The site on this target poses a mixed chemical problem. One part is greasy and rewards side chains that shed water. Beside it runs an exposed strand whose backbone can pair with a strand from a partner. Close by are a positively charged arginine and a stretch of polar groups that expect hydrogen bonds in return. A binder has to satisfy all of these at once, with few residues to spare.

The target is a leucine-rich repeat-containing protein from Legionella sainthelensi, and the binder is a 64-residue minibinder. Everything below is computed, not measured: the structures are modelled, and the effect of each mutation is inferred from how a structure prediction model rates the interface.

Target sequence: MQSLRNMSGEEITQAFATIPQGVSALDIGWNALGEISGAELAQAFATMPQGITTLDLSRNSLGEKSGAELAQALVVLPQGVTTLDLRNNQFEKKSTDELTLIFEAIPQHLACVTLTVQELNQMSTVSLRLLSQLLSHQRQEPDKFAVRASLPCCNESL

Starting binder sequence: MSSRRRELIKELIKLAEKNGFKKSDLKKTGDEDVMIFEGLDDDGNEMSMRFYFEGDEADIYYLN

A model of the two together, with the target as the first chain:
Amino acid sequence: MQSLRNMSGEEITQAFATIPQGVSALDIGWNALGEISGAELAQAFATMPQGITTLDLSRNSLGEKSGAELAQALVVLPQGVTTLDLRNNQFEKKSTDELTLIFEAIPQHLACVTLTVQELNQMSTVSLRLLSQLLSHQRQEPDKFAVRASLPCCNESL
Amino acid sequence: MSSRRRELIKELIKLAEKNGFKKSDLKKTGDEDVMIFEGLDDDGNEMSMRFYFEGDEADIYYLN
Repeated sequence: MQSLRNMSGEEITQAFATIPQGVSALDIGWNALGEISGAELAQAFATMPQGITTLDLSRNSLGEKSGAELAQALVVLPQGVTTLDLRNNQFEKKSTDELTLIFEAIPQHLACVTLTVQELNQMSTVSLRLLSQLLSHQRQEPDKFAVRASLPCCNESL
Repeated sequence: MSSRRRELIKELIKLAEKNGFKKSDLKKTGDEDVMIFEGLDDDGNEMSMRFYFEGDEADIYYLN
């Protein structure tokens, strides 16, 4: 698939609509998706194959959006998504209030959200406790959801 | 143990310390895939931070 960085929201939506319906893992990291509106991103997410279980949104500058704008897109993620990679999206710079909006929008069916351990270390302790409480409280099986800590892929120095 | 997991462990210890745990709060579990901190908050209430490793990633639970 061609890089999405120079595409309009409508072009991204059309590109997602062409993804084969048998695809279960989609890597759309590093595509500057933070540069289109939350409404445009929501429209694009709505056209993805519903069989996707693993979605990589890393390195998309999603933190440039307000919490409310990003939440607009996150609520429409395919219902089959159980693993969501959000590493390197500048979420550590967001206030607790904005993180609340973002993580309340994450669909209840997700089993795992991934952030870098560096991002987690830069968040306030209030935000970390809120994140853990919100995700556990909102899950029908709260003991099966995790915030997963990782290092950046491919580089030990990051 | 991989160099990536070793670096992750170092960062997770920092995370636990940021959340009020001391290195002495680290419990010996006998399981190399589990790291648990147990301590007391400023009011004397029990608190715990638990890390469950899978490969070079860790699932995080904060219990207060």

On the target, V117, L120 and L151 supply much of the greasy surface, N121 is the main polar group near them, and A146 to S150 form the strand, with R148 as its positive charge. The binder meets them with two elements. Its helix 1 lays R4, E7, L8, E11, L12, L15 and K18 along V117, N121 and L151. Its strand 3 pairs with the target strand through the backbones of A58 and I60, while binder residues E54, E57 and D59 all form salt bridges with R148.

Round 1: D59N

Q: D59 sits on the binder's strand 3. What happens to predicted affinity when D59N swaps its acid for the neutral amide of the same size?

A: Predicted affinity stays about the same, so the working design keeps D59. The aspartate packs on target A146 and forms a salt bridge with R148. The asparagine packs on F145 instead and keeps a hydrogen bond to R148. Losing one charge probably costs little because binder E54 and E57 still offer R148 negative partners.

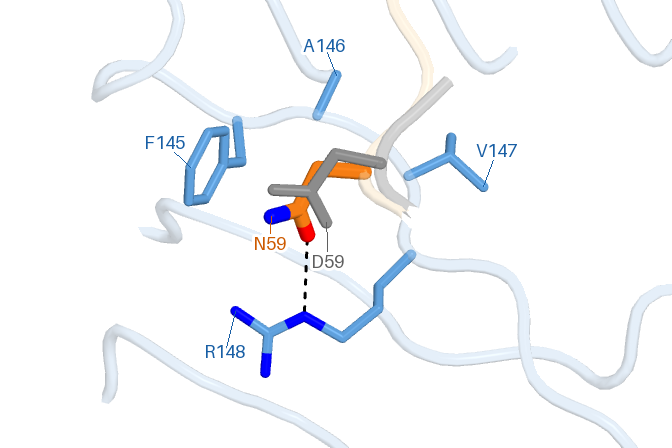
D59N in close-up, with the old side chain gray, the new one orange and target residues F145, A146, V147 and R148 blue. In every panel, a dashed line is a polar contact in that particular model; a bond that most other predictions lack is treated as absent in the text.

Round 2: E54Q

Q: E54 is on strand 2 of the binder. How does the design respond to E54Q, which again removes a charge but keeps the length?

A: There is no real change in predicted affinity, and E54 stays in the working design. The salt bridge from E54 to target R148 becomes a hydrogen bond from Q54 to the same residue. As in the previous round, a polar side chain seems to be enough here while other acids remain near the arginine.

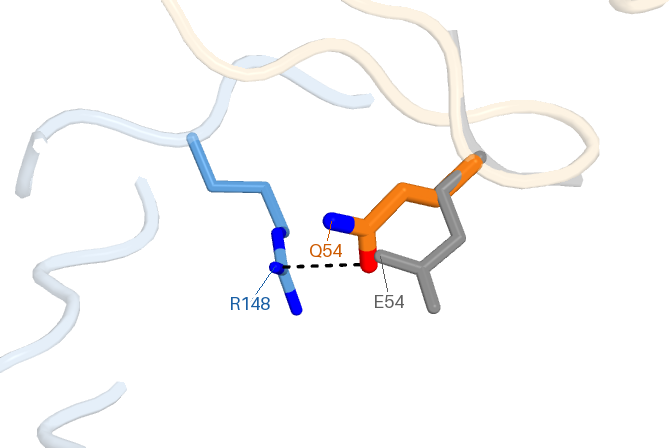
E54Q in close-up beside target residue R148.

Round 3: A58S

Q: A58 lies in the middle of strand 3, where the binder pairs with the target. What does A58S, the addition of a single hydroxyl, do?

A: Predicted affinity decreases sharply, and the working design retains A58. Before the mutation, A58 and target A149 share a hydrogen bond between their backbones. With S58, the model no longer settles on a reliable placement of the binder, so there are no new contacts to compare. The cause stays open; the added polar group may be unwelcome at this point, but the contacts cannot show it.

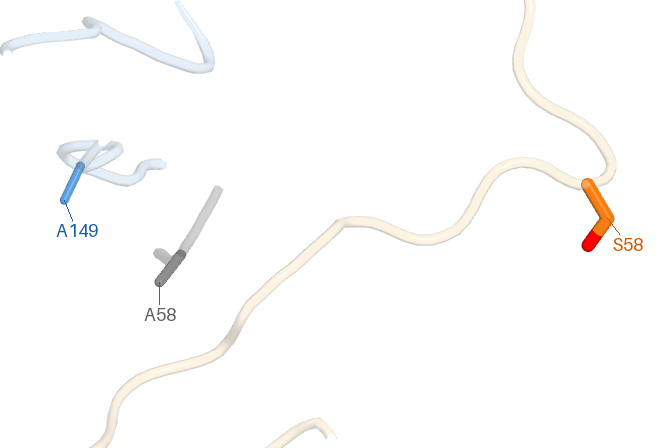
A58S in close-up, laid onto the earlier design's pose, with target residue A149.

Round 4: E7D/E57Q/I60V

Q: Three conservative mutations arrive together: E7D on helix 1, and E57Q and I60V on strand 3. Do they add up to anything?

A: Predicted affinity is essentially level, and none of the three is adopted. D7 is shorter than E7 and has only marginal contact with target L151. Q57 still packs on R148 and S150, trading its salt bridge with R148 for a hydrogen bond to S150. V60 keeps the backbone pairing with V147 but no longer packs on A149. Elsewhere, E11 and K18 lose hydrogen bonds at N121, while binder N19 gains one to T125 and Y62 reaches L128. Gains and losses may roughly cancel, though the combination hides what each mutation does alone.

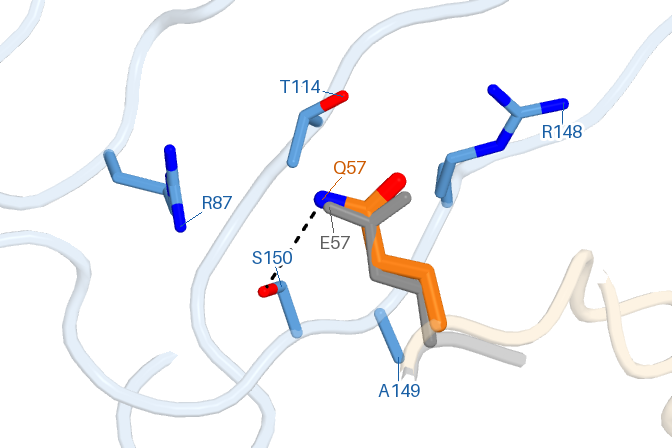
E57Q in close-up, with target residues R87, T114, R148, A149 and S150.

Round 5: K14F/D59F/Y61K

Q: This round places an aromatic ring on helix 1 with K14F, another on strand 3 with D59F, and a positive charge on strand 3 with Y61K. Where does predicted affinity go?

A: It barely moves, and the working design stands as it was. F14 now packs on target N121, which K14 hardly met. F59 packs on A146 and R148 but gives up the salt bridge with R148, and E54 loses its own salt bridge there too. K61 finds an opposite charge, packing on D143 and forming a salt bridge with it. The new charge pair at D143 may offset those lost at R148, but three mutations at once leave that unproven.

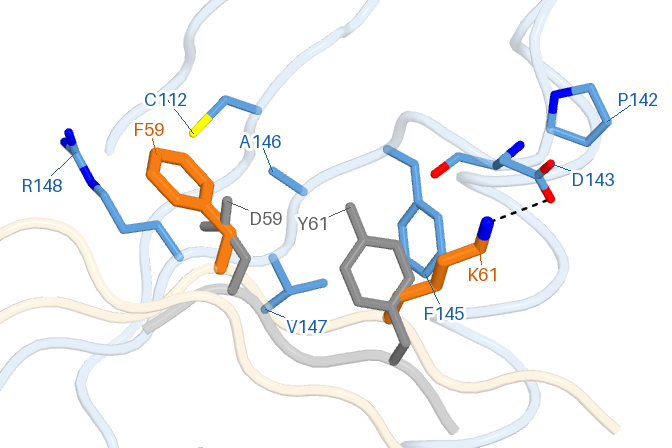
Y61K and D59F in close-up, with target residues C112, P142, D143, F145, A146, V147 and R148.

Round 6: E11N/L15P/E57G

Q: Two mutations fall on helix 1, E11N and L15P, and one on strand 3, E57G. Can the interface absorb all three?

A: Predicted affinity falls a long way, and all three are dropped. In the working design, E11 packs on target V117 and bonds to N121 through both backbone and side chain. L15 packs on L120 and N121, with a backbone hydrogen bond to N121, and E57 engages R148 and S150. The model finds no dependable placement for the triple variant. Proline commonly disrupts a helix, so L15P is a natural suspect, but no variant here separates it from the other two.

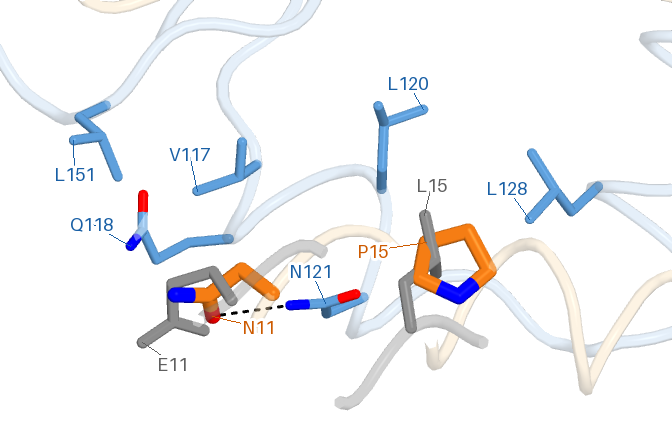
E11N and L15P in close-up, with target residues V117, Q118, L120, N121, L128 and L151.

Round 7: E57D

Q: E57 on strand 3 keeps its charge but loses some length in E57D. Does the shorter acid serve as well?

A: It does about as well: predicted affinity is unchanged within the doubt of the comparison, and E57 remains. D57 still packs on target R148 and S150, but a hydrogen bond to S150 replaces the salt bridge with R148. E54 also loses its salt bridge with R148, and L12 its packing on V117. The retained packing and the new hydrogen bond plausibly make up for much of this.

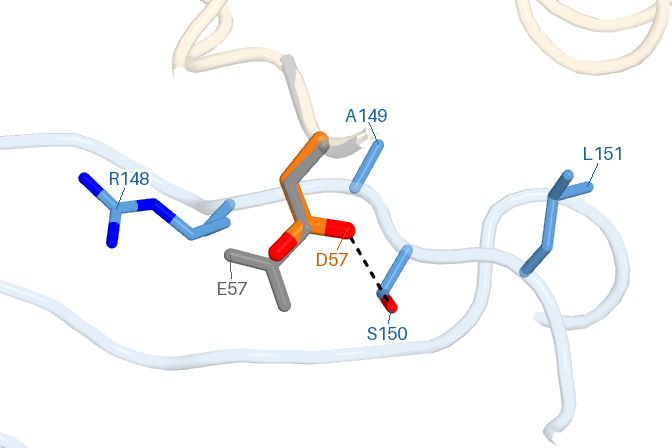
E57D in close-up, with target residues R148, A149, S150 and L151.

Round 8: L8F

Q: L8 is on the face of helix 1 that looks at the target's greasy patch. What follows from L8F, which replaces a branched chain with a larger aromatic ring?

A: Predicted affinity increases, and F8 enters the working design. L8 packs on target V117 and L151; F8 keeps both and adds A149 and S150. Binder D56 also gains a backbone-to-backbone hydrogen bond with L151. The likely reason is size: the ring covers more of the nonpolar surface.

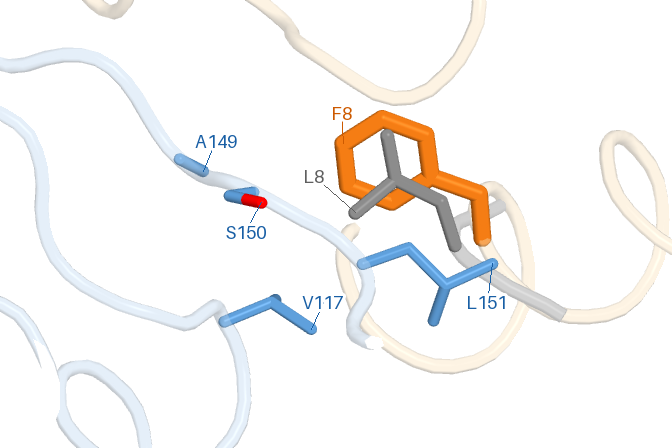
L8F in close-up, with target residues V117, A149, S150 and L151.

Round 9: F8I

Q: Position 8 on helix 1 changes again, this time by F8I. Is another greasy side chain equivalent?

A: No, predicted affinity decreases, and the working design keeps F8. I8 still packs on target V117, S150 and L151 but loses A149. R4 loses its hydrogen bond to the backbone of L151, D56 its backbone pairing with L151, and Y62 its packing on R129. New contacts from K18 to L128 and from N64's backbone to R139 do not compensate. The smaller isoleucine probably fills the space less well than the ring.

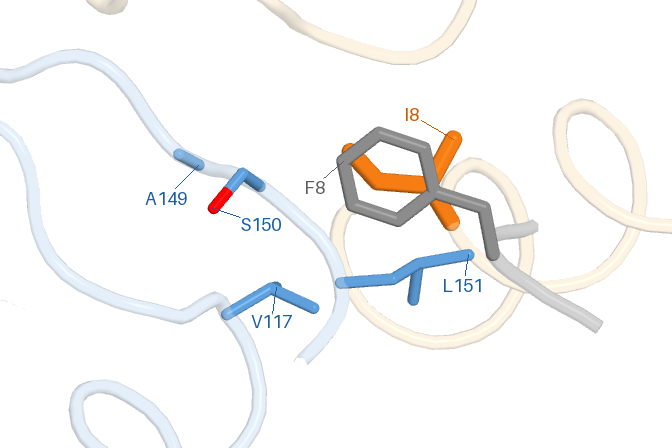
F8I in close-up, with target residues V117, A149, S150 and L151.

Round 10: E7L/Y62M/L63F

Q: One mutation is on helix 1, E7L, which turns an acid greasy. Two are near the end of strand 3, Y62M and L63F. What is their joint effect?

A: Predicted affinity increases, and all three mutations join the working design. L7 packs on target L151, as E7 did. Y62 gives up its packing on R129 and its hydrogen bond there, and M62 only grazes L128, R129 and S132. Position 63 has no lasting contact with the target before or after. These contacts do not account for the gain. A nonpolar residue beside L151 is a reasonable candidate, but the credit belongs to the set.

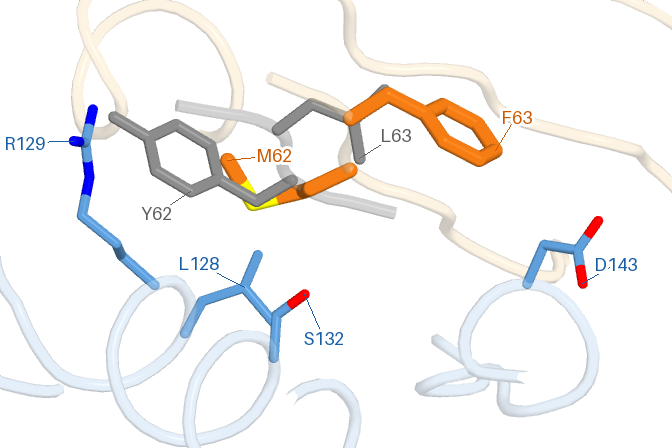
Y62M and L63F in close-up, with target residues L128, R129, S132 and D143.

Round 11: R4V/K18H/D59Y

Q: Helix 1 takes R4V near its start and K18H near its end, while strand 3 takes D59Y. How does the working design cope?

A: Badly: predicted affinity drops by a large margin, and the three are left out. R4 packs on target L151 and hydrogen-bonds to the backbones of L151 and P152; V4 hardly reaches L151. H18 keeps contact with N121 but loses the hydrogen bond to the backbone of M123. Y59 packs on C112, A146 and R148 and hydrogen-bonds to R148, without the salt bridge. L7, L12 and D56 lose contacts as well. Valine cannot replace arginine's side-chain hydrogen bonds, which may be part of the cost, but the shares cannot be separated.

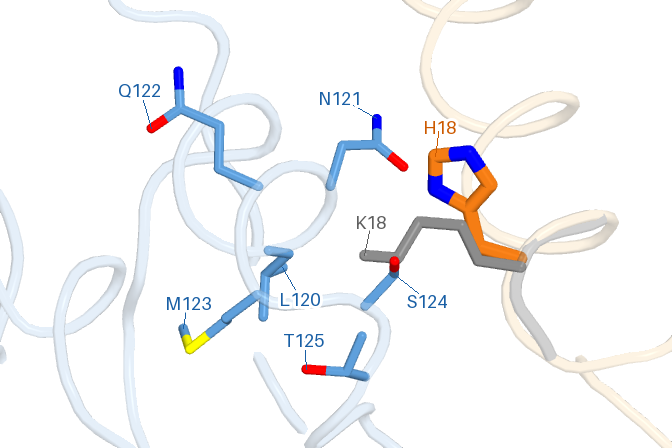
K18H in close-up, with target residues L120, N121, Q122, M123, S124 and T125.

Round 12: F8Y

Q: F8Y keeps the aromatic ring on helix 1 and adds a hydroxyl. Does the extra polar group help?

A: Predicted affinity decreases greatly, so F8 stays. Y8 packs on the same four target residues, V117, A149, S150 and L151, and even gains a hydrogen bond to the backbone of A149. Meanwhile R4 loses its hydrogen bonds to the backbones of L151 and P152, and L12 its packing on V117. A polar hydroxyl in a largely greasy spot is the probable trouble, since the ring's own contacts survive.

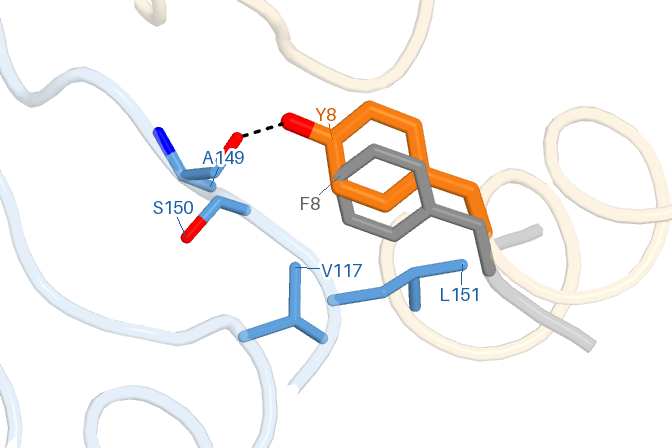
F8Y in close-up, with target residues V117, A149, S150 and L151.

Round 13: L7Y

Q: Next to it on helix 1, L7Y exchanges a compact greasy residue for a large aromatic one with a hydroxyl. Is bigger better here?

A: Predicted affinity decreases, and L7 is kept. Y7 still packs on target L151 and adds L158, and D56 now packs on L151 too. Against this, R4 loses its hydrogen bond to the backbone of L151. The bulkier, more polar side chain may disturb that neighbor, so more contact does not mean a better prediction.

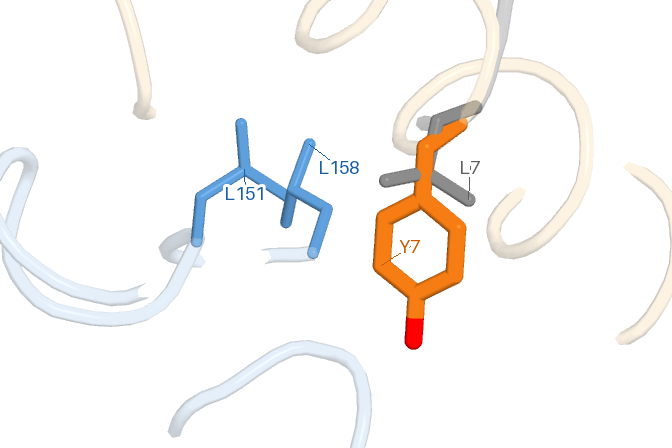
L7Y in close-up, with target residues L151 and L158.

Round 14: F8K

Q: F8K puts a long, positively charged chain on helix 1 in place of the ring. What does the model expect?

A: It expects a large decrease in predicted affinity, and F8 is retained. K8 packs only on target L151, losing V117, A149 and S150. R4 loses its packing on L151 and both of its backbone-directed hydrogen bonds. L12 picks up L151 and K14 picks up N121, which is not enough. A charge is poorly suited to a nonpolar patch, the likely root of the loss.

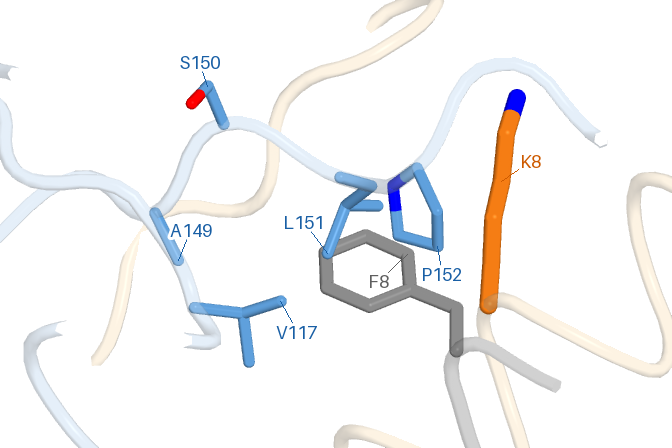
F8K in close-up, with target residues V117, A149, S150, L151 and P152.

Round 15: E57I

Q: On strand 3, E57I swaps an acid for a greasy branched chain. Does the strand accept it?

A: Not well: predicted affinity decreases, and E57 holds its place. In the working design E57 packs on target R148 and S150; I57 keeps only R148. R4 also loses its hydrogen bond to the backbone of L151, and Y61 its packing on D143. A nonpolar side chain offers nothing polar to a charged arginine and a serine, which is probably why it does less well.

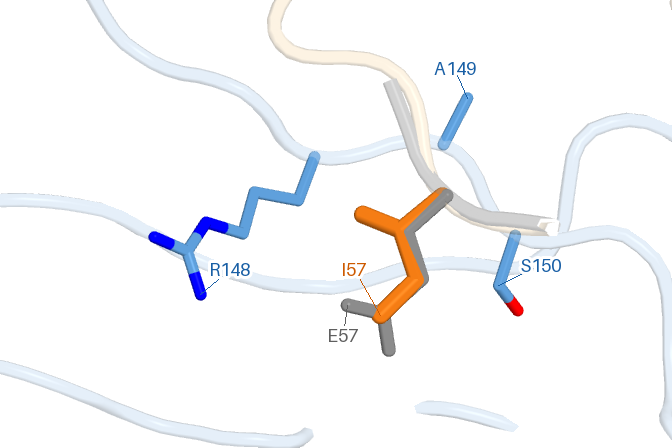
E57I in close-up, with target residues R148, A149 and S150.

Round 16: R4F

Q: R4 stands near the start of helix 1. What does R4F do, trading a charged, hydrogen-bonding chain for an aromatic ring?

A: Predicted affinity decreases by a wide margin, and R4 remains. F4 still packs on target L151, but the side-chain hydrogen bonds to the backbones of L151 and P152 are gone. D56 loses its backbone bond with L151, E57 its packing on S150 and Y61 its packing on D143, while E54 regains a salt bridge with R148. The missing hydrogen bonds, which phenylalanine cannot form, are the likeliest cause.

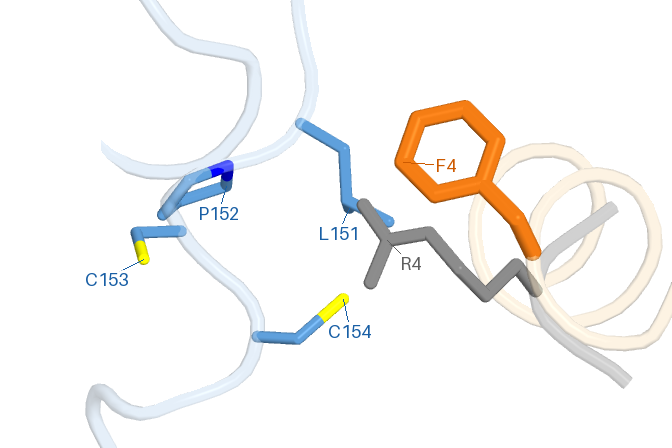
R4F in close-up, with target residues L151, P152, C153 and C154.

Round 17: K18Y

Q: K18 lies toward the end of helix 1, near the target's polar residues. What results from K18Y, which gives up a charge for an aromatic ring?

A: Predicted affinity increases, and Y18 becomes part of the working design. K18 packs on target N121 and hydrogen-bonds to the backbones of N121 and M123. Y18 loses those bonds but packs on N121, S124 and T125, and its backbone bonds with that of R129. Nearby, L15 reaches L131, and N19 packs on R129 and hydrogen-bonds to the backbone of L130; I60 gives up A149. The broad ring probably covers this surface better than lysine's thin chain.

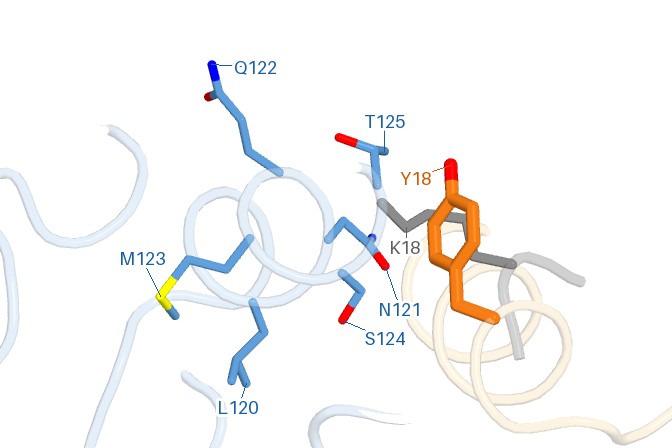
K18Y in close-up, with target residues L120, N121, Q122, M123, S124 and T125.

The best design overall is this last one, which carries E7L, L8F, K18Y, Y62M and L63F. Its predicted affinity is far higher than that of the starting binder, and the model places its interface with confidence.

Final binder sequence: MSSRRRLFIKELIKLAEYNGFKKSDLKKTGDEDVMIFEGLDDDGNEMSMRFYFEGDEADIYMFN

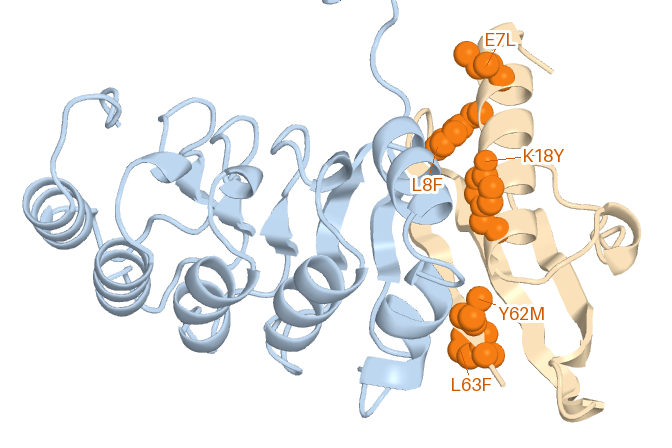
The whole final complex, with the target pale blue, the binder pale orange and the side chains that differ from the start shown as orange spheres.

What does this target want from a binder? The predictions favor a helix that is greasy in the middle and hydrogen-bonding at its start. Position 8 is the clearest case: facing V117, A149, S150 and L151, it favors phenylalanine over leucine or isoleucine, and strongly disfavors tyrosine and lysine. Position 4 favors arginine, whose side chain reaches the backbones of L151 and P152; phenylalanine alone is much worse. At position 7, leucine beats tyrosine, while its advantage over glutamate is seen only alongside Y62M and L63F. At position 18, tyrosine is favored over lysine, covering N121, S124 and T125.

On strand 3, the backbone pairing with A149 and V147 runs through positions 58 and 60. Alanine is best left at 58, since even serine is predicted to be very costly. Around R148, positions 54, 57 and 59 tolerate a change from acid to amide, but isoleucine at 57 is disfavored. Some polar character there, with acids shared among the three, looks like the safe choice.

The things to avoid are a polar or charged group at position 8, the loss of arginine at 4, and a greasy side chain at 57. Proline within helix 1 is a sensible further caution, although it is tested only in company. Finally, a count of new contacts is a poor guide: tyrosine at 7 and at 8 each gains one, and both are predicted to bind less well.